A lone tyrosine stood out among the aliphatic and charged side chains of a mostly helical site on the target, a ferritin/DPS domain-containing protein from Methanothermobacter sp. An 86-residue minibinder lay across this site with two helices. All structures and changes in binding described here were computed, and none was measured.

The target sequence was: MAKVAREMVERAGVNVDELLELLVNNAAAELTTYYYYTILRVNLIGLDGETIKEIAETARIEDRNHFEAIVPRIYELGGKLPESMVDFHNCSACPPASLPKEPTDIKTMLTVLVEAERCAVGGVHQHL

The starting binder sequence was: DAEELIEEIFEDLKRVAENTKFFRKLQRKFEELVEEADDDDERRGARIMLAVIAFLITLRGPSFRRAIALAKALQRLEERDDDDDD

Modelled complex:
């Protein structure tokens, strides 16, 4: 299976190793934003927080679904995820700034997430 | 500066338009390979690539939507703080 899929990709003129690096980097980015949206969601309070909670919950679920969709493709192409969560996090195509020390600093958390999503919008092209 | 972020997000989208065109060409190539495949292994390989390409094409839509929504939420928070200045 993996050998045949790799051969098909190479016959199409795509560098499989570069594609795998891109996929692993994007999988790490999805899991990272899943982690950040989870933190954001649980630290929102008040009426103003309800709209941001809905954004964070929807985004969290989408990130999880994207991670779950991409990982089987990596292994089908003969790749693998790093065995260390630290190494995997460091593979992110969009290495985000750390979240703020105060989990109630919602403005900084939103800024970090905007920049992470901006990187996702722009970053895929640069790896192929 | 939420307004500045929103403008930057739209500029990001303009810069990546060519990458969508590239992936759609690649998508059509693998759709043809699925139809022309001689055996089940080749067909499975082409379908794996279609799944990968579909993911790469659709990745930016949700990210763009989320970036805009978060930037607008930040804008509303900044406006409240301006109203509450000491």
């Amino acid at each position: 299976m993996a050998k045949v899929a790799r051969e098909m990709v190479e016959r199409a003129g795509v560098n499989v190793d570069e594609l795998l690096e891109l996929l692993v980097n994007n999988a790490a980015a999805e899991l990272t934003t899943y982690y950040y949206y989870t933190i954001l969601r649980v630290n929102l309070i008040g009426l103003d927080g309800e709209t941001i909670k809905e954004i964070a919950e929807t985004a969290r679920i989408e990130d999880r679904n994207h991670f779950e969709a991409i990982v089987p493709r990596i292994y089908e192409l003969g790749g693998k995820l790093p065995e260390s969560m630290v190494d995997f996090h460091n593979c992110s195509a969009c290495p985000p700034a750390s979240l703020p020390k105060e989990p109630t600093d919602i403005k900084t958390m939103l800024t970090v997430l905007v920049e992470a999503e901006r990187c996702a919008v722009g970053g895929v092209h640069q790896h192929l | 500066d939420a307004e500045e972020l929103i403008e930057e997000i739209f500029e990001d989208l303009k810069r990546v338009a060519e990458n969508t065109k590239f992936f759609r060409k690649l998508q059509r190539k693998f759709e043809e390979l699925v139809e022309e495949a001689d055996d089940d292994d080749e067909r499975r390989g082409a379908r794996i690539m279609l799944a990968v390409i579909a993911f790469l094409i659709t990745l930016r839509g949700p990210s763009f939507r989320r970036a805009i929504a978060l930037a607008k939420a930040l804008q509303r928070l900044e406006e409240r703080d301006d109203d509450d200045d000491d």

Each variant was made from, and compared with, the parent sequence, meaning the best design up to that point. Mutations were carried forward only when they improved predicted binding.

The first variant, A69P, replaced an alanine in the binder's second helix that rested against target I55. Introducing it lowered the predicted affinity. The proline only grazed I55, and because proline cannot donate a backbone hydrogen bond, it probably also disturbed the helix.

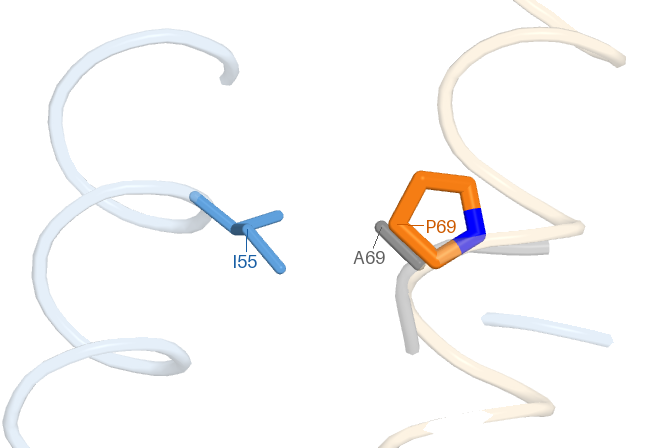
A69P is shown beside target I55, with the old side chain gray, the new one orange and the target blue. Only one of the repeated predictions is pictured each time, with dashes for its possible hydrogen bonds; the text follows the consensus of the predictions, so the two can differ.

The next variant paired N19G with A67F. Binder N19, in the first helix, lay against target H125, while A67, in the second, brushed target V114 and E117. The bottom line was far poorer predicted binding. No reliable arrangement of the complex emerged, so new contacts could not be assigned. Glycine may have loosened its helix, or phenylalanine may have been too bulky for the space.

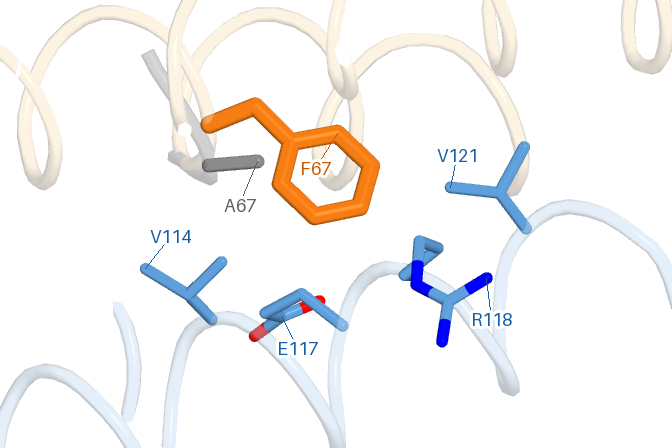
A67F is shown with target V114, E117, R118 and V121.

I48L and L59I exchanged isomeric side chains in the second helix. Binder I48 had contacted target M1 and E76, and L59 had skimmed target N26, E30 and V124. In this variant, the modelled association was stronger than in the parent sequence. L48 retained E76, I59 remained a marginal contact, and binder R66 gained a hydrogen bond to the backbone of target A59. The altered branching may have let the helix settle differently, though neither mutation could be credited alone. Both were carried forward.

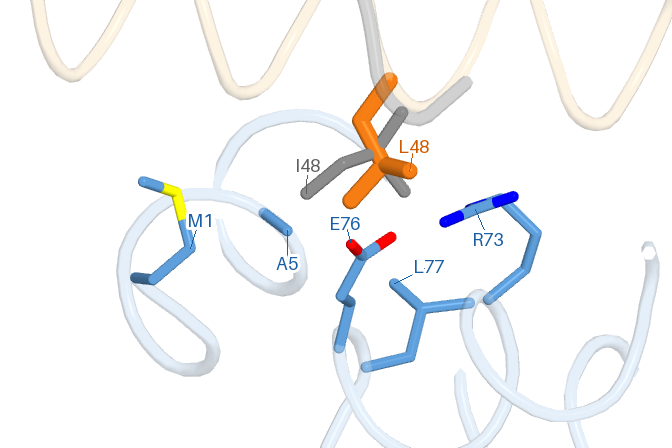
I48L is shown with target M1, A5, R73, E76 and L77.

Consider R66I with A71I. Besides its backbone hydrogen bond, binder R66 formed salt bridges with target E62, D63 and E117, whereas A71 scarcely reached target V114. The pair greatly worsened predicted binding. I66 still touched target A59 and E117 but made none of the polar interactions, and I71 settled against V114 as binder L5 lost it. Removing a positive charge from an acidic cluster was the likeliest cause, although A71I could have contributed.

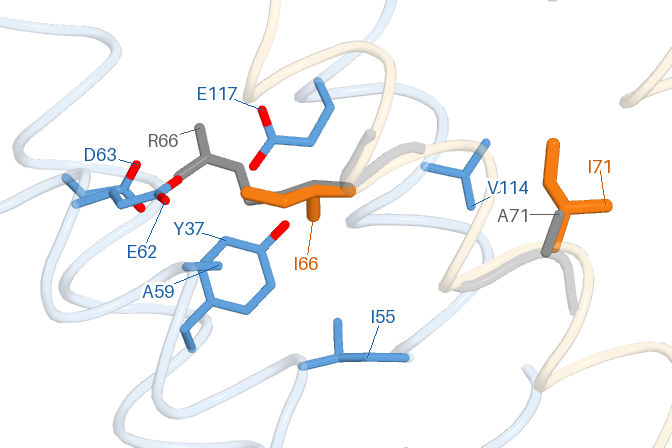
R66I and A71I are shown with target Y37, I55, A59, E62, D63, V114 and E117.

L33Q and S63M changed a leucine lying against target M8 and a serine hydrogen-bonded to target E117. Introducing them left the predicted affinity about the same. Q33 still reached M8, while M63 gave up the hydrogen bond and met target A120 and V121. New nonpolar contact may have offset the polar loss.

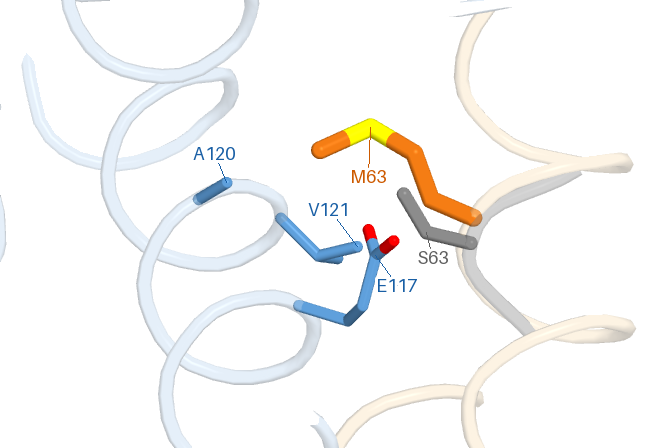
S63M is shown with target E117, A120 and V121.

L77D placed an acid late in the second helix, where leucine had nestled among target I52, I106 and K107. On balance, predicted binding was essentially unaffected. The aspartate kept only a glancing contact with K107, suggesting that the leucine's packing at this end of the interface contributed little.

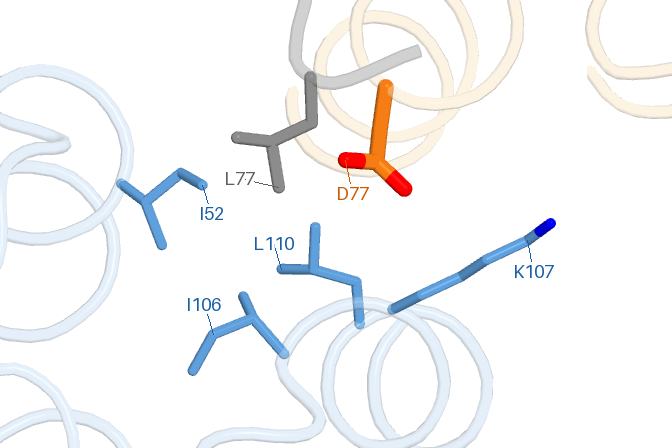
L77D is shown with target I52, I106, K107 and L110.

D12E, F22Y, R44H and A71I came together. Binder D12 formed a salt bridge with target R118, F22 touched target L128, R44 touched target M1, and A71 lay at the fringe of target V114. In this variant, the computed association was weaker than in the parent sequence. E12, Y22 and H44 all kept those partners. As before, I71 engaged V114 while binder L5 lost it, hinting that the larger residue displaced a neighbour, but its effect was not isolated.

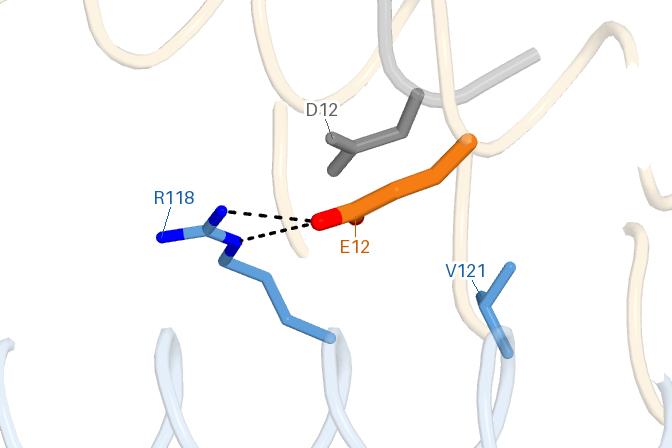
D12E is shown with target R118 and V121.

Take next L48F with L56G, which altered second-helix leucines touching target E76 and L23, respectively. Predicted binding became far worse. F48 spread across target V9, R73, E76 and L77, but G56 made no lasting contact, and binder L26, K29 and F30 each lost some packing. Glycine probably left a cavity and weakened the helix, while the larger ring may have shifted the binder. A wider reach at one position did not ensure a better interface.

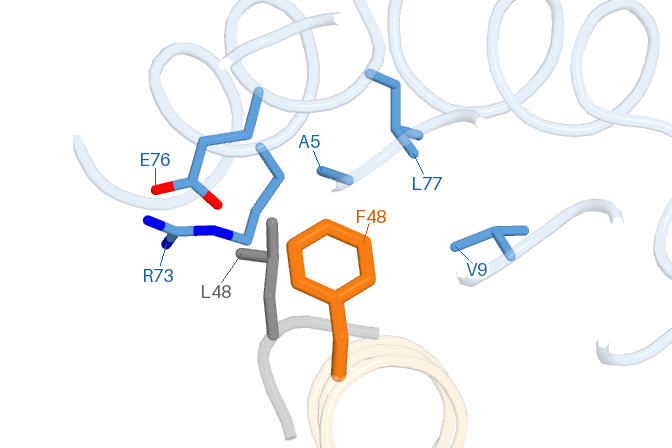
L48F is shown with target A5, V9, R73, E76 and L77.

P62D replaced a proline within the second helix that only skirted target E62 and H66. Introducing it raised the predicted affinity. D62 pressed against H66, and binder L48, I59 and S63 gained packing with target R73, N26 and E117, respectively. The gain came despite the aspartate's proximity to the negative charge of E62, so a more regular helix and the histidine contact probably outweighed any repulsion. P62D joined the parent sequence.

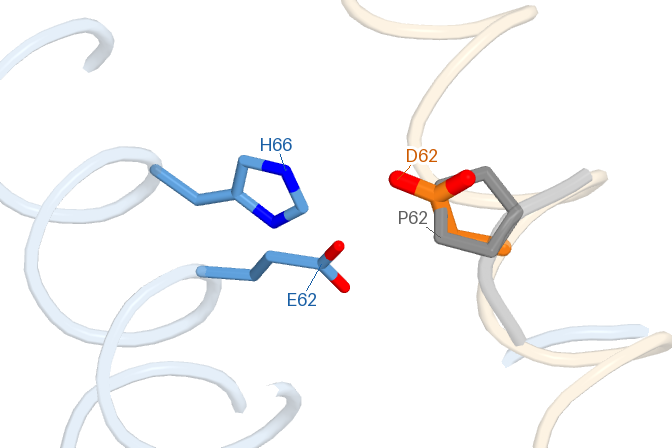
P62D is shown with target E62 and H66.

R44G removed a side chain that leaned on target M1 from early in the second helix. The net result was little change in predicted binding. Glycine found no persistent partner, which suggested that contact with the very end of the target chain was dispensable.

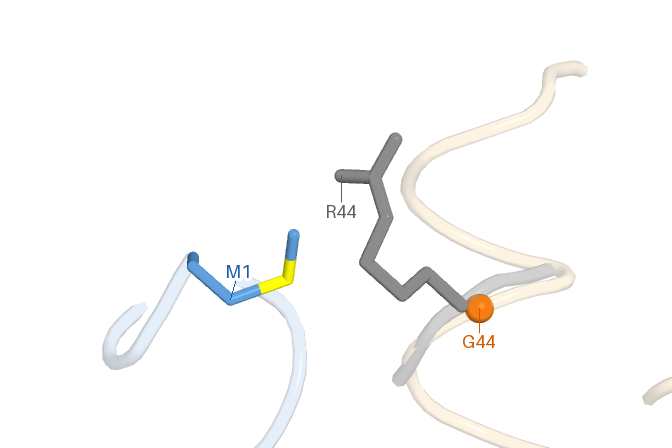
R44G is shown with target M1.

V52Q, A69L, L70Q and L74A altered the nonpolar face of the second helix. Binder V52 had contacted target L23 and R73; A69, target I55; L70, target Y37, I55, L113 and V114; and L74, target K107 and L110. The modelled association was about as strong as in the parent sequence. Q52 kept its partners, L69 only brushed I55, and A74 retained L110. Q70 also met L110 and hydrogen-bonded to Y37, the site's tyrosine, while binder R60 gained a hydrogen bond to target N26. These bonds may have compensated for the lost packing.

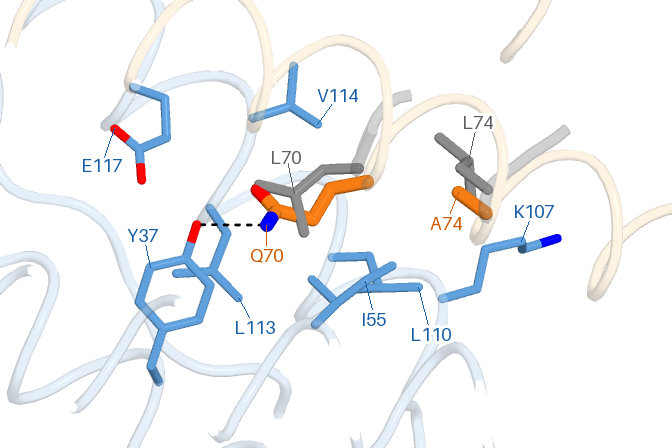
L70Q and L74A are shown with target Y37, I55, K107, L110, L113, V114 and E117.

Consider M49F with R60A. Binder M49 sat among target V9, L19 and L77, and R60 lay loosely along target L22, N26, A120, V121, V124 and H125. The combination worsened predicted binding. F49 exchanged L77 for target V14, and A60 retained only a faint contact with V121. A rigid ring may have fitted less well than flexible methionine, or the arginine's light contacts may have mattered collectively.

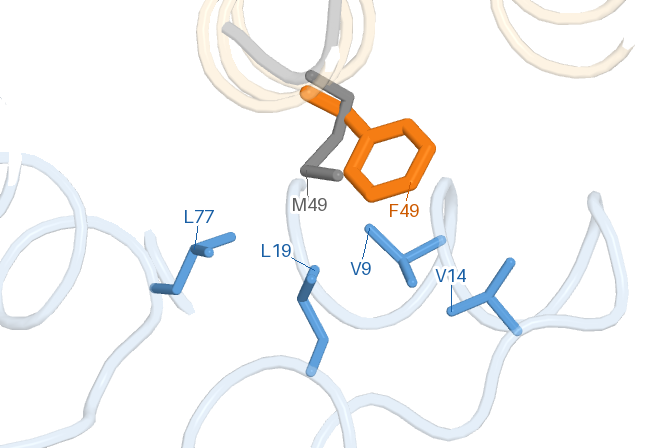
M49F is shown with target V9, V14, L19 and L77.

I9L, I59L, R76K and D81E formed the next variant. Binder I9 had rested on target R118 and I59 on target N26 and H66, while R76 grazed target T51 and D81 paired with target K107. Introducing these mutations roughly preserved the predicted affinity. L9 kept R118, L59 added target E30, K76 had no stable partner, and E81 maintained the salt bridge. Retaining each side chain's chemical character probably explained the tolerance.

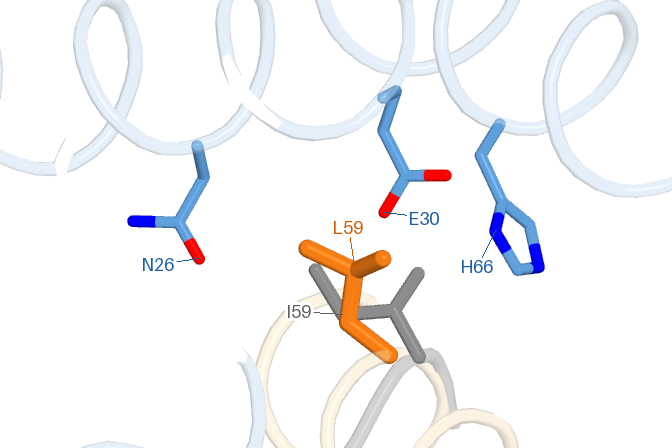
I59L is shown with target N26, E30 and H66.

E42V and R60V replaced charged residues of the second helix. Binder E42 had touched target V4 and M8 and formed a salt bridge with target R11, while R60 made its diffuse contacts around target N26 and V121. The bottom line was poorer predicted binding. V42 touched R11 without pairing charges, although binder D39 took up a salt bridge there, and V60 met target V124. Either lost side chain could have mattered, as could valine's modest tendency to form helices.

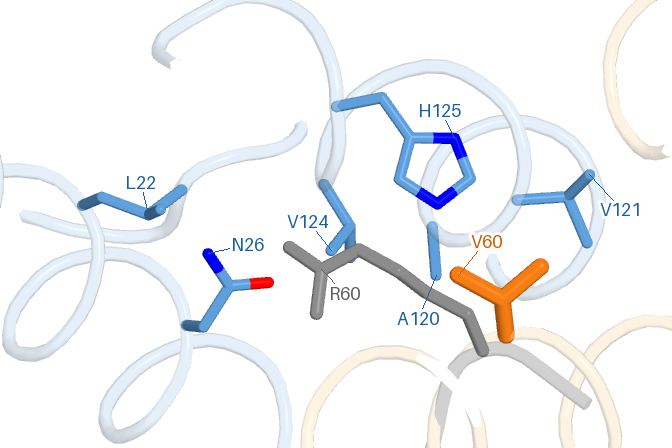
R60V is shown with target L22, N26, A120, V121, V124 and H125.

S63P changed the serine that lay against target E117 and hydrogen-bonded to it. In this variant, the computed association was weaker than in the parent sequence. Proline touched target E117 and A120 but made no hydrogen bond. Because the earlier variant containing S63M had lost the same bond with little effect, strain in the helix was the more plausible explanation.

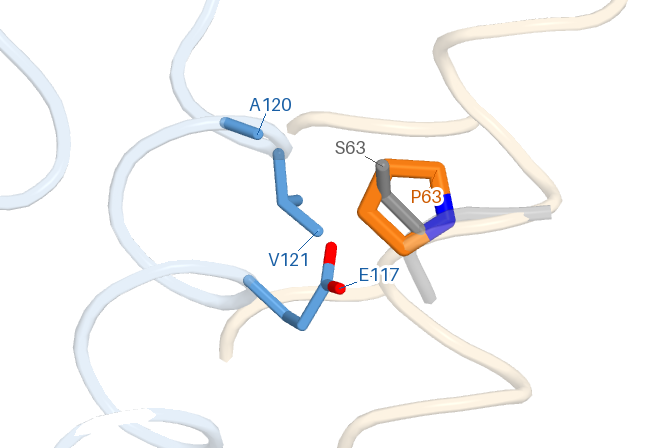
S63P is shown with target E117, A120 and V121.

Now take R60V with L74V, affecting the arginine near target N26 and V121 and the leucine against target K107 and L110. Together they worsened predicted binding. V60 again met target V124, V74 kept the leucine's partners, and the salt bridge to K107 passed from binder D81 to binder E78. These contacts offered no clear cause. Each variant lacking R60 had fared worse, which implicated the arginine, although it was never replaced alone.

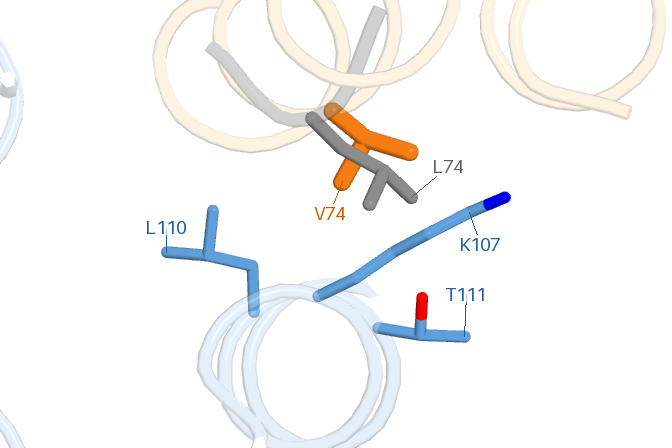
L74V is shown with target K107, L110 and T111.

L70I moved the branch point of the side chain lodged among target Y37, I55, L113 and V114. Introducing it kept the predicted affinity near that of the parent sequence. Isoleucine traded I55 for target L110 and retained the others, so this hydrophobic patch appeared broad enough for either shape.

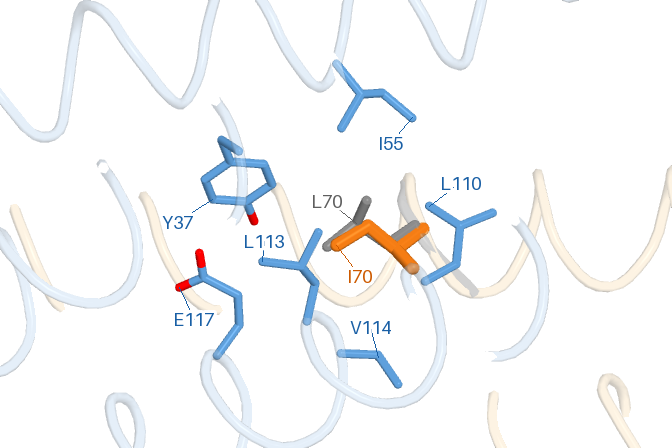
L70I is shown with target Y37, I55, L110, L113, V114 and E117.

I59F put an aromatic ring where isoleucine had contacted target N26 and H66. Overall, predicted binding was about unchanged. F59 kept N26 and reached target E30 and A120 in place of H66, while binder M49 lost target L77. This partly polar region seemed to have room for a ring without favoring one.

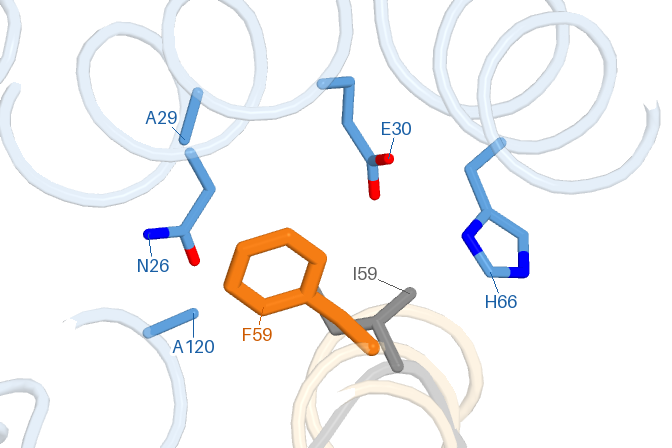
I59F is shown with target N26, A29, E30, H66 and A120.

E3Q, D12Q, R15I and V16L all fell in the first helix. Binder E3 had no regular partner, D12 formed a salt bridge with target R118, R15 lay over target G122, and V16 skimmed target V121. In this variant, the modelled association was stronger than in the parent sequence. Q12 hydrogen-bonded to both the side chain and backbone of R118 and rested against V121. I15 covered G122, while Q3 stayed clear of the target and L16 remained marginal. Glutamine's reach and the removal of a positive charge near R118 may both have helped, but their contributions were not separated. All four mutations were kept.

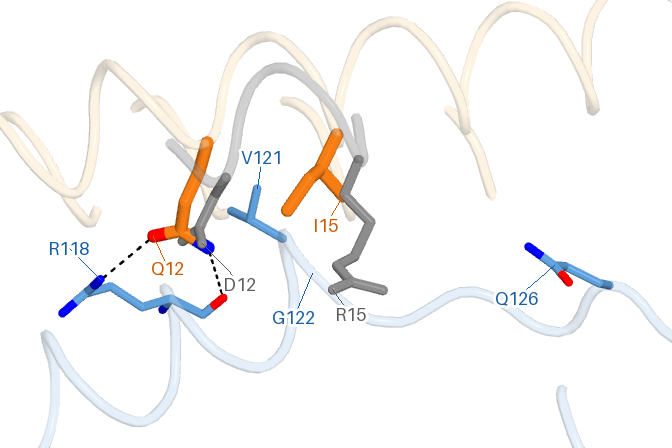
D12Q and R15I are shown with target R118, V121, G122 and Q126.

That variant was the best design overall. It carried E3Q, D12Q, R15I, V16L, I48L, L59I and P62D, and was predicted to bind far better than the starting binder.

Its sequence was: DAQELIEEIFEQLKILAENTKFFRKLQRKFEELVEEADDDDERRGARLMLAVIAFLITIRGDSFRRAIALAKALQRLEERDDDDDD

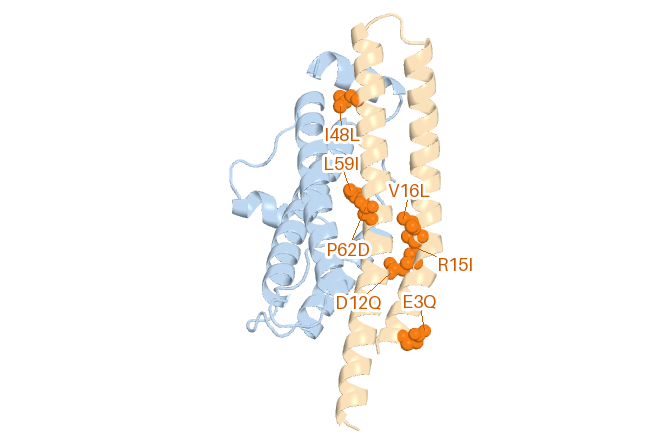
The whole final complex is shown with the target pale blue, the binder pale orange and the side chains that differ from the start as orange spheres.

Against this target, the predictions favored a long helix with a polar centre flanked by hydrophobic packing. At the centre, arginine at binder position 66 met the acidic target residues E62, D63 and E117, and aspartate at binder position 62 hydrogen-bonded to target H66 in the final complex. To one side, binder L48, M49, V52 and L56 supplied medium-sized nonpolar side chains to the surface around target V9, L19, L23 and L77. To the other, binder position 70 met target Y37 and accepted leucine, isoleucine or, alongside other mutations, glutamine. On the first helix, the favored combination included a hydrogen-bonding glutamine at position 12, facing target R118, with aliphatic residues at 15 and 16. Binder positions 44, 59 and 77 were more permissive.

The clearest feature to avoid was proline within the second helix, at position 62, 63 or 69. With less certainty, because the mutations came in groups, the predictions also disfavored removing binder R66 or R60, placing glycine at position 19 or 56, and adding bulk at position 48, 49, 67 or 71.